The target was a thioesterase/thiol ester dehydrase-isomerase from Betaproteobacteria.

Its sequence: MKNGLQPGATCARTLTVDRQRTIDFLGESLRIYATPELVRDIEQTCLDFVQGFLDDGESSVGAEVSVQHTGATPLGGEVRIHAEITAVDGRSVTFSVTADDAVERVCSGTHRRFIVDVERLRARVQKKTASMPAVA

The starting nanobody, numbered sequentially along the chain: QVQLQESGGGLVQSGGSLRLSCAASRNILSFKQMGWYRQAPGNQRELVASIDRKDDELYVDSVKGRFTISRDIAENTVYLQMNSLNPEDTAVYYCKGTLTDRGRILNYWGKGTQVTVSS

This is the structural model for those sequences.
Amino acid sequence: MKNGLQPGATCARTLTVDRQRTIDFLGESLRIYATPELVRDIEQTCLDFVQGFLDDGESSVGAEVSVQHTGATPLGGEVRIHAEITAVDGRSVTFSVTADDAVERVCSGTHRRFIVDVERLRARVQKKTASMPAVA
Amino acid sequence: QVQLQESGGGLVQSGGSLRLSCAASRNILSFKQMGWYRQAPGNQRELVASIDRKDDELYVDSVKGRFTISRDIAENTVYLQMNSLNPEDTAVYYCKGTLTDRGRILNYWGKGTQVTVSS
Repeated sequence: MKNGLQPGATCARTLTVDRQRTIDFLGESLRIYATPELVRDIEQTCLDFVQGFLDDGESSVGAEVSVQHTGATPLGGEVRIHAEITAVDGRSVTFSVTADDAVERVCSGTHRRFIVDVERLRARVQKKTASMPAVA
Repeated sequence: QVQLQESGGGLVQSGGSLRLSCAASRNILSFKQMGWYRQAPGNQRELVASIDRKDDELYVDSVKGRFTISRDIAENTVYLQMNSLNPEDTAVYYCKGTLTDRGRILNYWGKGTQVTVSS
């Protein structure tokens, strides 16, 4: 981990709600931003931001996401996700997140990530894989 | 072999503009994301902006409203338009590309281009 990964650091991501980000079970006229896709976008935003403070060979993995998705954004709408680091405790990083469309606040929440050494994580996963039933 | 080559740096007066270019040796759509980082003397390298395959843009708040990341798929190039520059923007600027190969995250860096903003 590098210096600068500390409470108060902020970033923003602007995205367009494309078709793949929408729900499809209410028909074409009600394609709106799907909550699972909002969660994915929040995670990706925090991942990309934290990566800028990390050494080569490091990354982060998500540990917790808590969101309130309080507004519907239609297909083609623009959404801005703002993230702020609110705590760093060892290798644990906590974010406060919000999202707005052109009209209103549509999300508030929190997210927590763990900083990992990628090769150590790979070794741990490979060890678990070896303990699982064989695959073809 | 993946290669990234930055250009467009230089000396500029405060309030001025520069456009950085990052030419890639492979189709830029093969990267999950590409971005710009900067490193001032005595500091660690920090994220400035990134862009993903869907053209979703990420900026750190210190450059919000002044810098714009973009790409030209036909030219295989990512750009950083830097406006309203101030001396705090003085740094070496690096292009980074990220891709996944067989479950591994591979990061590629350019050699950097110097940006100097005089007061």

Every structure and outcome here came from computational prediction, and none was measured in the laboratory.

We began in the nanobody's CDR2 with Lys54Asp. The lysine formed a salt bridge with the target's Asp18, while also lying near the like-charged Arg21. Predicted affinity decreased, and the starting design remained our baseline. The variant could not be placed reliably on the target, perhaps because reversing the charge turned an attraction to Asp18 into a repulsion.

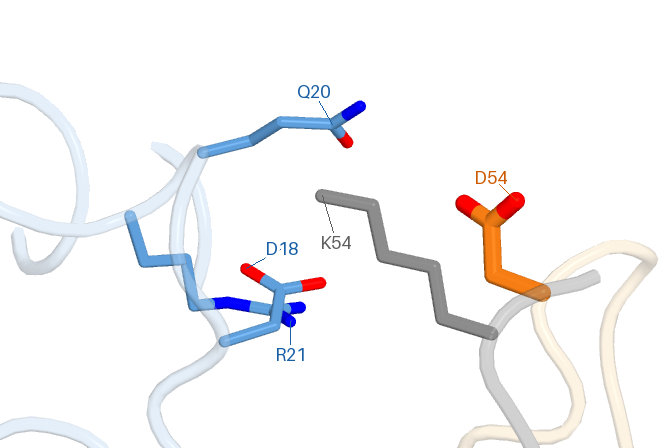
Lys54Asp near target Asp18 and Arg21, with the old side chain in gray, the new one in orange and target residues in blue. Only one of the repeated predictions is pictured each time, with dashes for its possible hydrogen bonds; the text counts only contacts that most of the models share.

The second step paired two substitutions, Asp56Arg/Thr98Ile. In CDR2, Asp56 rested against the target's Leu15 and formed a salt bridge with its Arg21; in CDR3, Thr98 had no consistent partner. Predicted affinity was much higher, and the pair entered the baseline.

The nanobody had shifted on the target. Arg56 lay against target Arg13 and Gln44, despite the positive charges of Arg13 and Arg21 nearby, and Ile98 met target Gln51. The nanobody's Gln33 and Tyr37 gained hydrogen bonds to the backbone of target Asp48 and Gly52, respectively. Its Lys54 salt bridge disappeared, as did its Gln44 contacts with target Lys2 and Asn3. A closer fit to the helix carrying Asp48 may have outweighed those losses, but neither substitution could be credited alone.

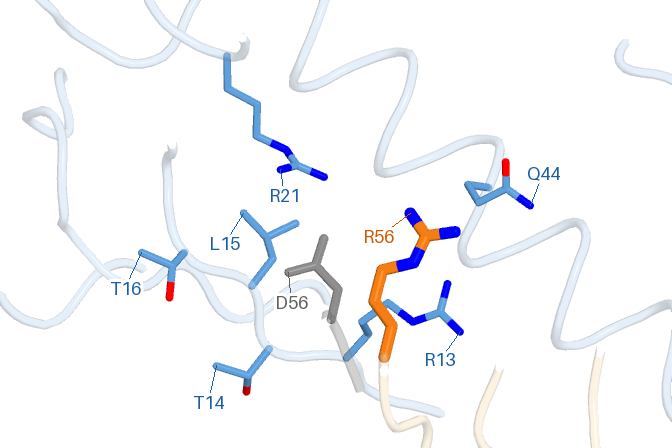
Asp56Arg with target Arg13, Leu15, Arg21 and Gln44.

Next came Lys96Thr, in CDR3, where the lysine donated a hydrogen bond to the backbone of target Gly52. The substitution was predicted to impair binding severely, and no dependable arrangement of the complex emerged. Backbone carbonyls at the end of a helix make good partners for a lysine, and threonine was probably too short to reach this one.

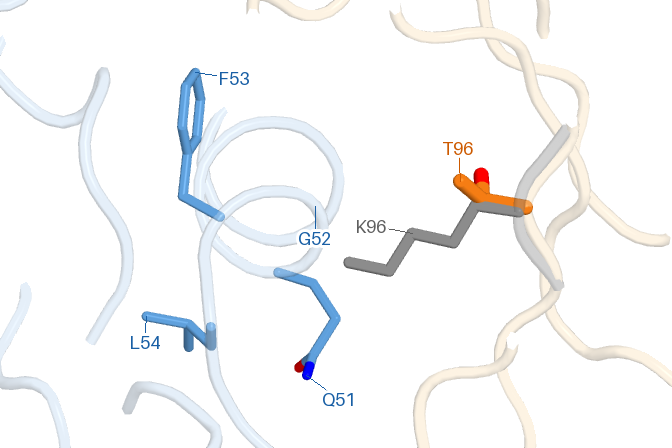
Lys96Thr, overlaid on the baseline pose, with target Gln51, Gly52 and Phe53.

Two positions along, Ile98Pro replaced the side chain lying against target Gln51. Predicted affinity fell sharply, so isoleucine stayed. The variant's position on the target was uncertain, but proline restricts the backbone and lacks an amide hydrogen, so it may have distorted CDR3 as well as giving up the contact.

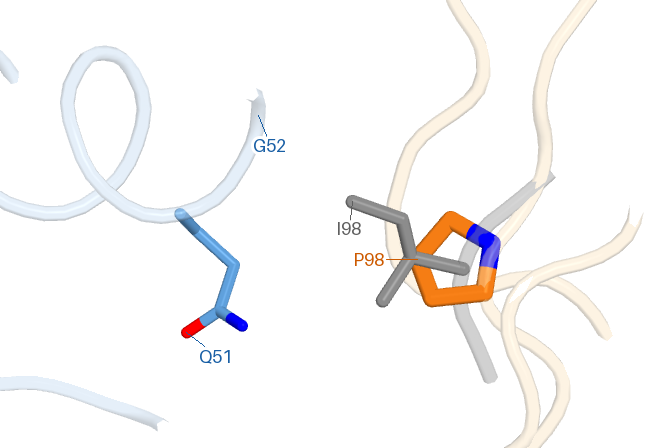
Ile98Pro, overlaid on the baseline pose, with target Gln51 and Gly52.

We then came to Gly103Ala/Ile105Phe, both in CDR3. The backbone of Gly103 hydrogen-bonded to target Arg122, and that of Ile105 paired with the backbone of target Gly57. Predicted affinity was lower, and neither change was kept.

Ala103 only grazed target Val118 and Arg122. Phe105 preserved the backbone pairing and added contacts with target Gln51, Ser59 and Val118, while the nanobody's Lys32 and Leu58 both reached target Asp48. These additions did not compensate for whatever was lost. The glycine's hydrogen bond or its flexibility may have mattered, although the two effects could not be separated.

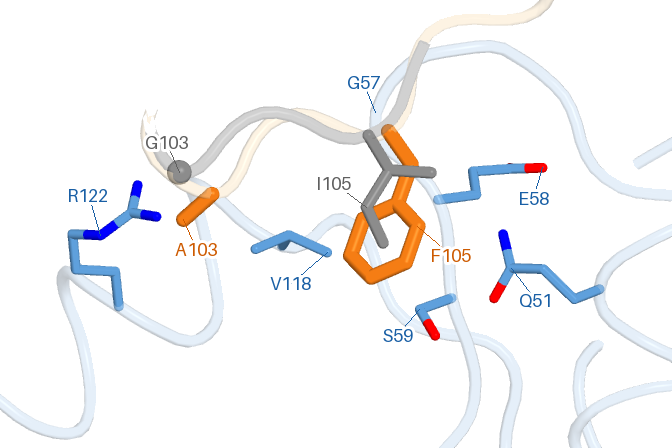
Gly103Ala/Ile105Phe with target Gln51, Gly57, Ser59, Val118 and Arg122.

Asn107Met altered a CDR3 residue that hydrogen-bonded to a target loop, engaging the backbone of Leu54 and using both side chain and backbone to hold Asp56. This was predicted to destabilize the complex considerably, and asparagine was retained.

Methionine lay along target Leu54, Asp55 and Asp56, but only its backbone still made a hydrogen bond. The neighboring Leu106 lost touch with target Asp56, although the nanobody's Leu58 gained contacts with target Arg13 and Asp48. Nonpolar contact seemed a poor replacement for an amide's hydrogen bonds on such a polar loop.

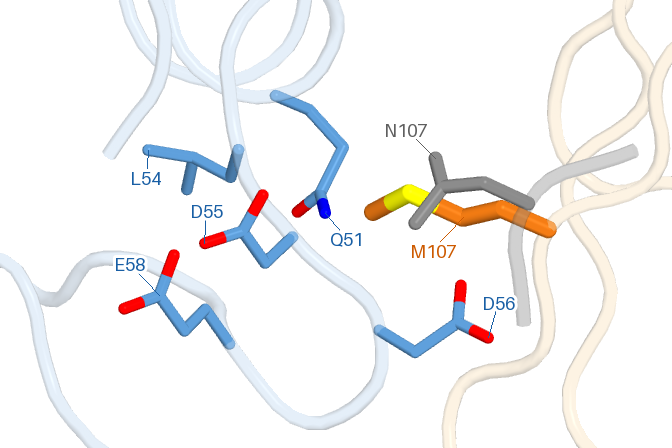
Asn107Met with target Leu54, Asp55 and Asp56.

The following step, Leu58Phe/Asn107Arg, changed that same asparagine together with a CDR2 leucine nestled against target Cys11 and Phe49. Predicted affinity dropped steeply, leaving the baseline as it was. With no trustworthy structure to inspect, the cause remained open: the ring could have crowded the leucine's site, the arginine could have disrupted the loop hydrogen bonds, or both.

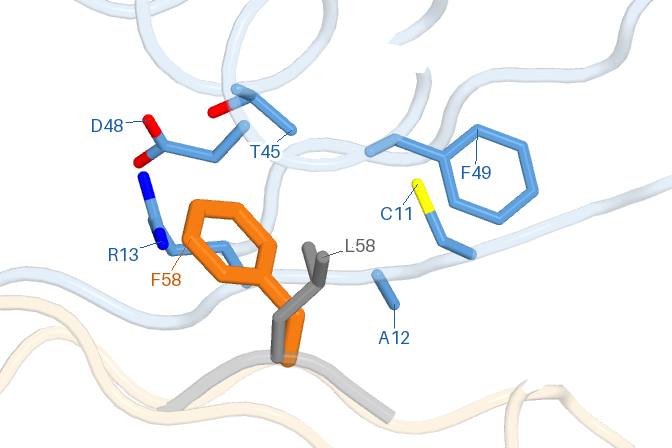
Leu58Phe, overlaid on the baseline pose, with target Cys11, Arg13, Asp48 and Phe49.

Asn107Lys, on its own, exchanged the amide bonded to target Leu54 and Asp56 for a positive charge. Predicted affinity was far lower, and the model found no convincing placement. The target's Asp55 and Asp56 might have seemed to invite a cation, but taken with the methionine result, this suggested that the site depended on asparagine's short reach and hydrogen-bond geometry.

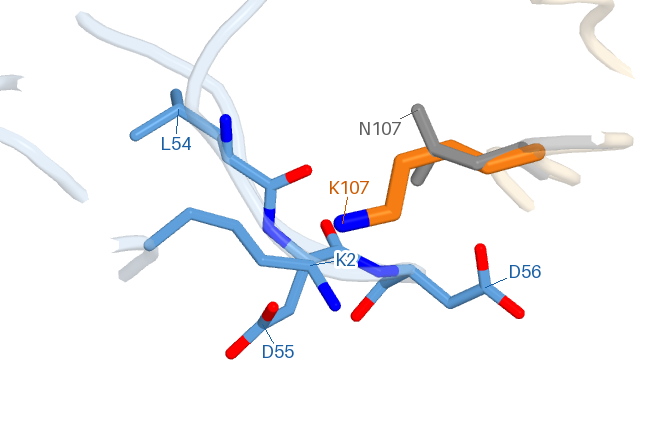
Asn107Lys, overlaid on the baseline pose, with target Leu54, Asp55 and Asp56.

With Ile105Leu we returned to the residue whose backbone paired with target Gly57. Predicted affinity was essentially unchanged, and the baseline kept isoleucine. Leucine maintained the pairing and touched target Ser59, and the nanobody's Leu58 picked up target Asp48. Two aliphatic side chains of equal size appeared interchangeable here.

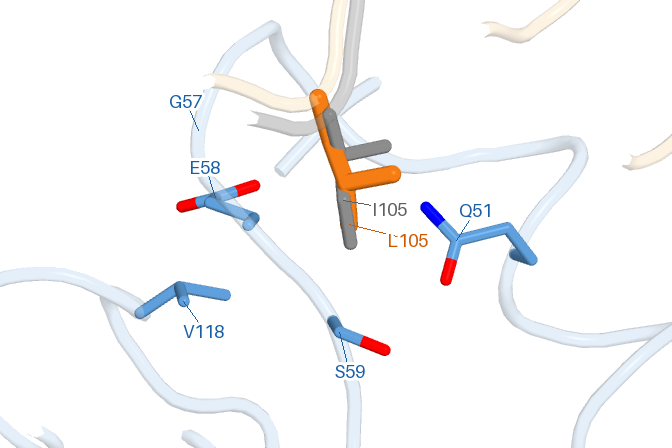
Ile105Leu with target Gly57 and Ser59.

Leu58Arg put a charged residue where leucine met target Cys11 and Phe49. It was predicted to weaken binding greatly and was set aside. No reliable complex was obtained, plausibly because a long, positive side chain suited neither this hydrophobic patch nor the adjacent target Arg13.

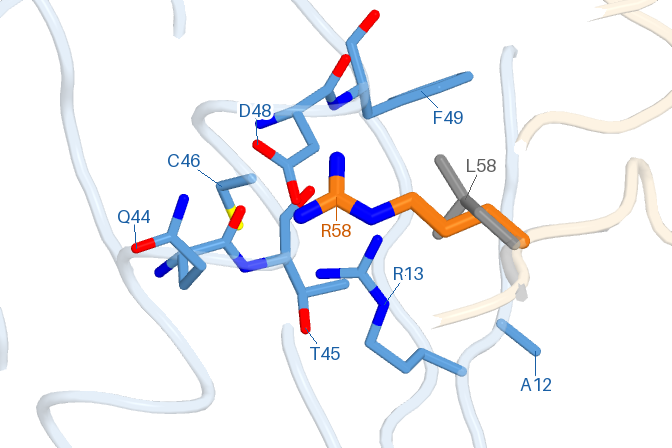
Leu58Arg, overlaid on the baseline pose, with target Arg13, Asp48 and Phe49.

Also in CDR2, Asp52Thr replaced a carboxylate that sat close to another, the target's Asp48. Predicted affinity increased substantially, and this became the new baseline.

Thr52 rested against target Asp48, which now also formed a salt bridge with the nanobody's Arg56, while Leu58 gained contact with target Arg13. Removing the negative charge probably relieved a repulsion and left Asp48 free to pair with the arginine introduced earlier.

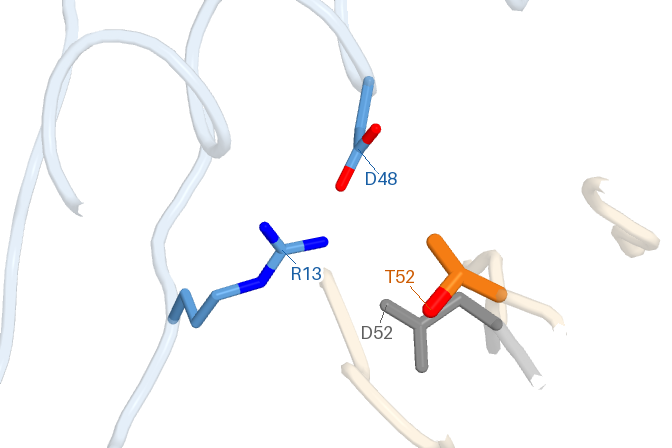
Asp52Thr with target Arg13 and Asp48.

From there the next step was Gln33Asn/Ile98Phe. In CDR1, Gln33 lay against target Asp48 and hydrogen-bonded to its backbone, while Ile98 contacted target Gln51. The pair was predicted to destabilize the complex markedly and was not carried forward. The structure was too uncertain to interpret; the shorter amide may have fallen short of the helix, or the ring may have been too bulky beside it.

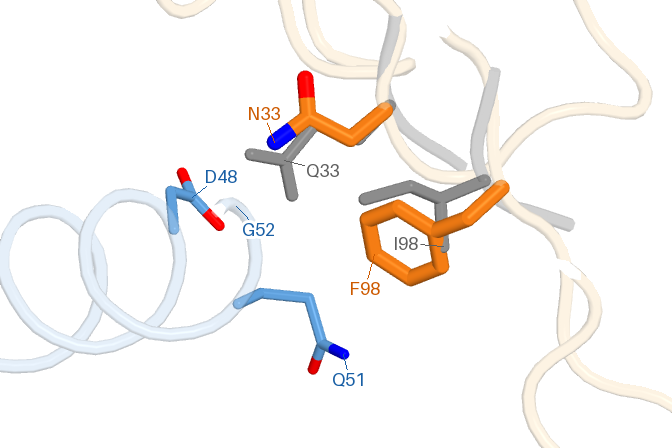
Gln33Asn/Ile98Phe, overlaid on the baseline pose, with target Asp48, Gln51 and Gly52.

Gln33His changed only the glutamine that gripped target Asp48. Predicted affinity was much lower, so glutamine remained. Histidine merely brushed target Asp48 and Gly52, and the hydrogen bond was gone. Although histidine can donate such a bond, its rigid ring apparently could not reproduce glutamine's reach and orientation.

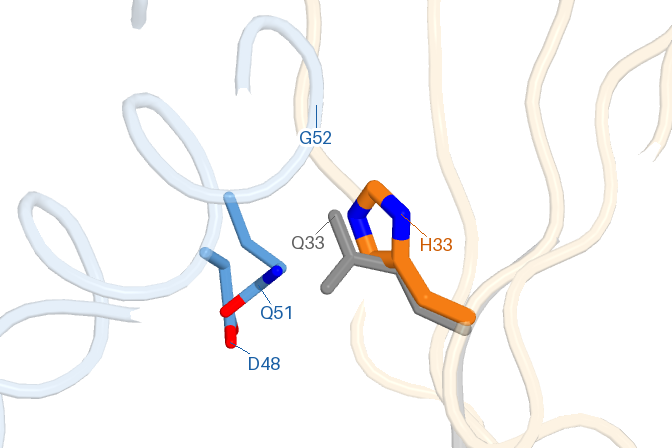
Gln33His with target Asp48 and Gly52.

Ile105Lys introduced a charge at the CDR3 position that paired with the backbone of target Gly57. The result was a large decrease in predicted affinity, and the baseline stood. Yet the pairing survived, and lysine touched target Gln51, so the contacts did not explain the loss. Since leucine had been tolerated, the position may have needed an uncharged, hydrophobic side chain.

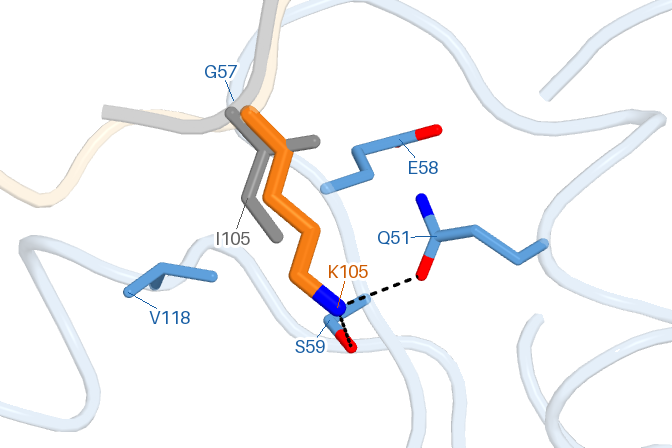
Ile105Lys with target Gln51, Gly57 and Ser59.

Back in CDR2, Tyr59Asp changed a residue whose backbone paired with Ala12 on a target strand. The substitution was predicted to improve binding and joined the baseline.

Asp59 kept that pairing and added a salt bridge to target Arg80, the likeliest source of the gain. In the framework, Tyr37 lost its hydrogen bond to target Gly52 but met Phe53, and the nanobody's Gln44 moved from target Asn3 to Gly4. Thr52 also lost contact with target Asp48, hinting that its value lay mainly in the charge it had removed.

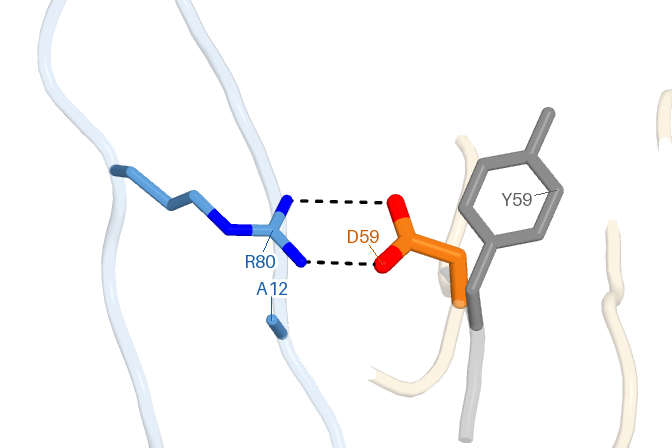
Tyr59Asp with target Ala12 and Arg80.

Leu58Ala shortened the neighboring side chain, which by then touched target Cys11, Arg13, Asp48 and Phe49. Predicted affinity declined, and leucine was kept. Alanine made only glancing contact with target Ala12 and Arg13, and the nanobody's Gln44 no longer lay against target Gly4. A methyl group was presumably too small to fill the space between the target's strand and helix.

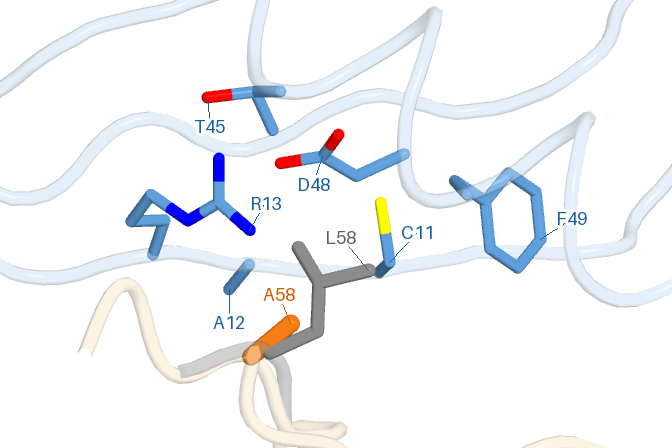
Leu58Ala with target Cys11, Arg13, Asp48 and Phe49.

The best design overall therefore carried Asp52Thr/Asp56Arg/Tyr59Asp/Thr98Ile. Its interface was modelled with confidence, and its predicted affinity was far higher than that of the starting nanobody.

Its sequence: QVQLQESGGGLVQSGGSLRLSCAASRNILSFKQMGWYRQAPGNQRELVASITRKDRELDVDSVKGRFTISRDIAENTVYLQMNSLNPEDTAVYYCKGILTDRGRILNYWGKGTQVTVSS

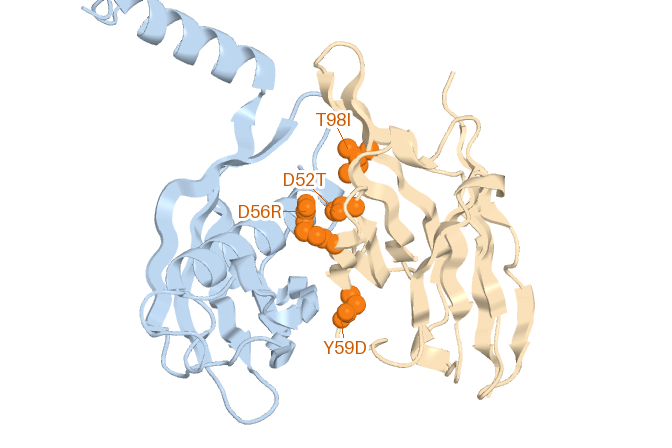
The whole final complex, with the target in pale blue, the nanobody in pale orange and the side chains that differ from the start as orange spheres.

So what did this target want from a binder? Along its helix from Asp48 to Phe53, the predictions favored Gln33 and Lys96 as long hydrogen-bond donors to the backbone, and a neutral residue such as threonine at nanobody position 52. Arg56 supplied a positive partner for target Asp48 and Ile98 covered target Gln51, though those two were only introduced together. Between that helix and the strand carrying Cys11, the preference was for a medium-sized hydrophobic residue, Leu58, with Asp59 beside it to meet target Arg80. On the target loop from Leu54 to Gly57, the predictions favored the compact amide of Asn107 and isoleucine or leucine at position 105. Framework residues Tyr37 and Leu47 also covered the helix, but were never varied.

The things to avoid, by the same predictions, were a negative charge facing target Asp48, a positive charge at nanobody position 58 or 105, alanine at 58, proline at 98, and replacements at 33, 96 or 107 that gave up their side-chain hydrogen bonds.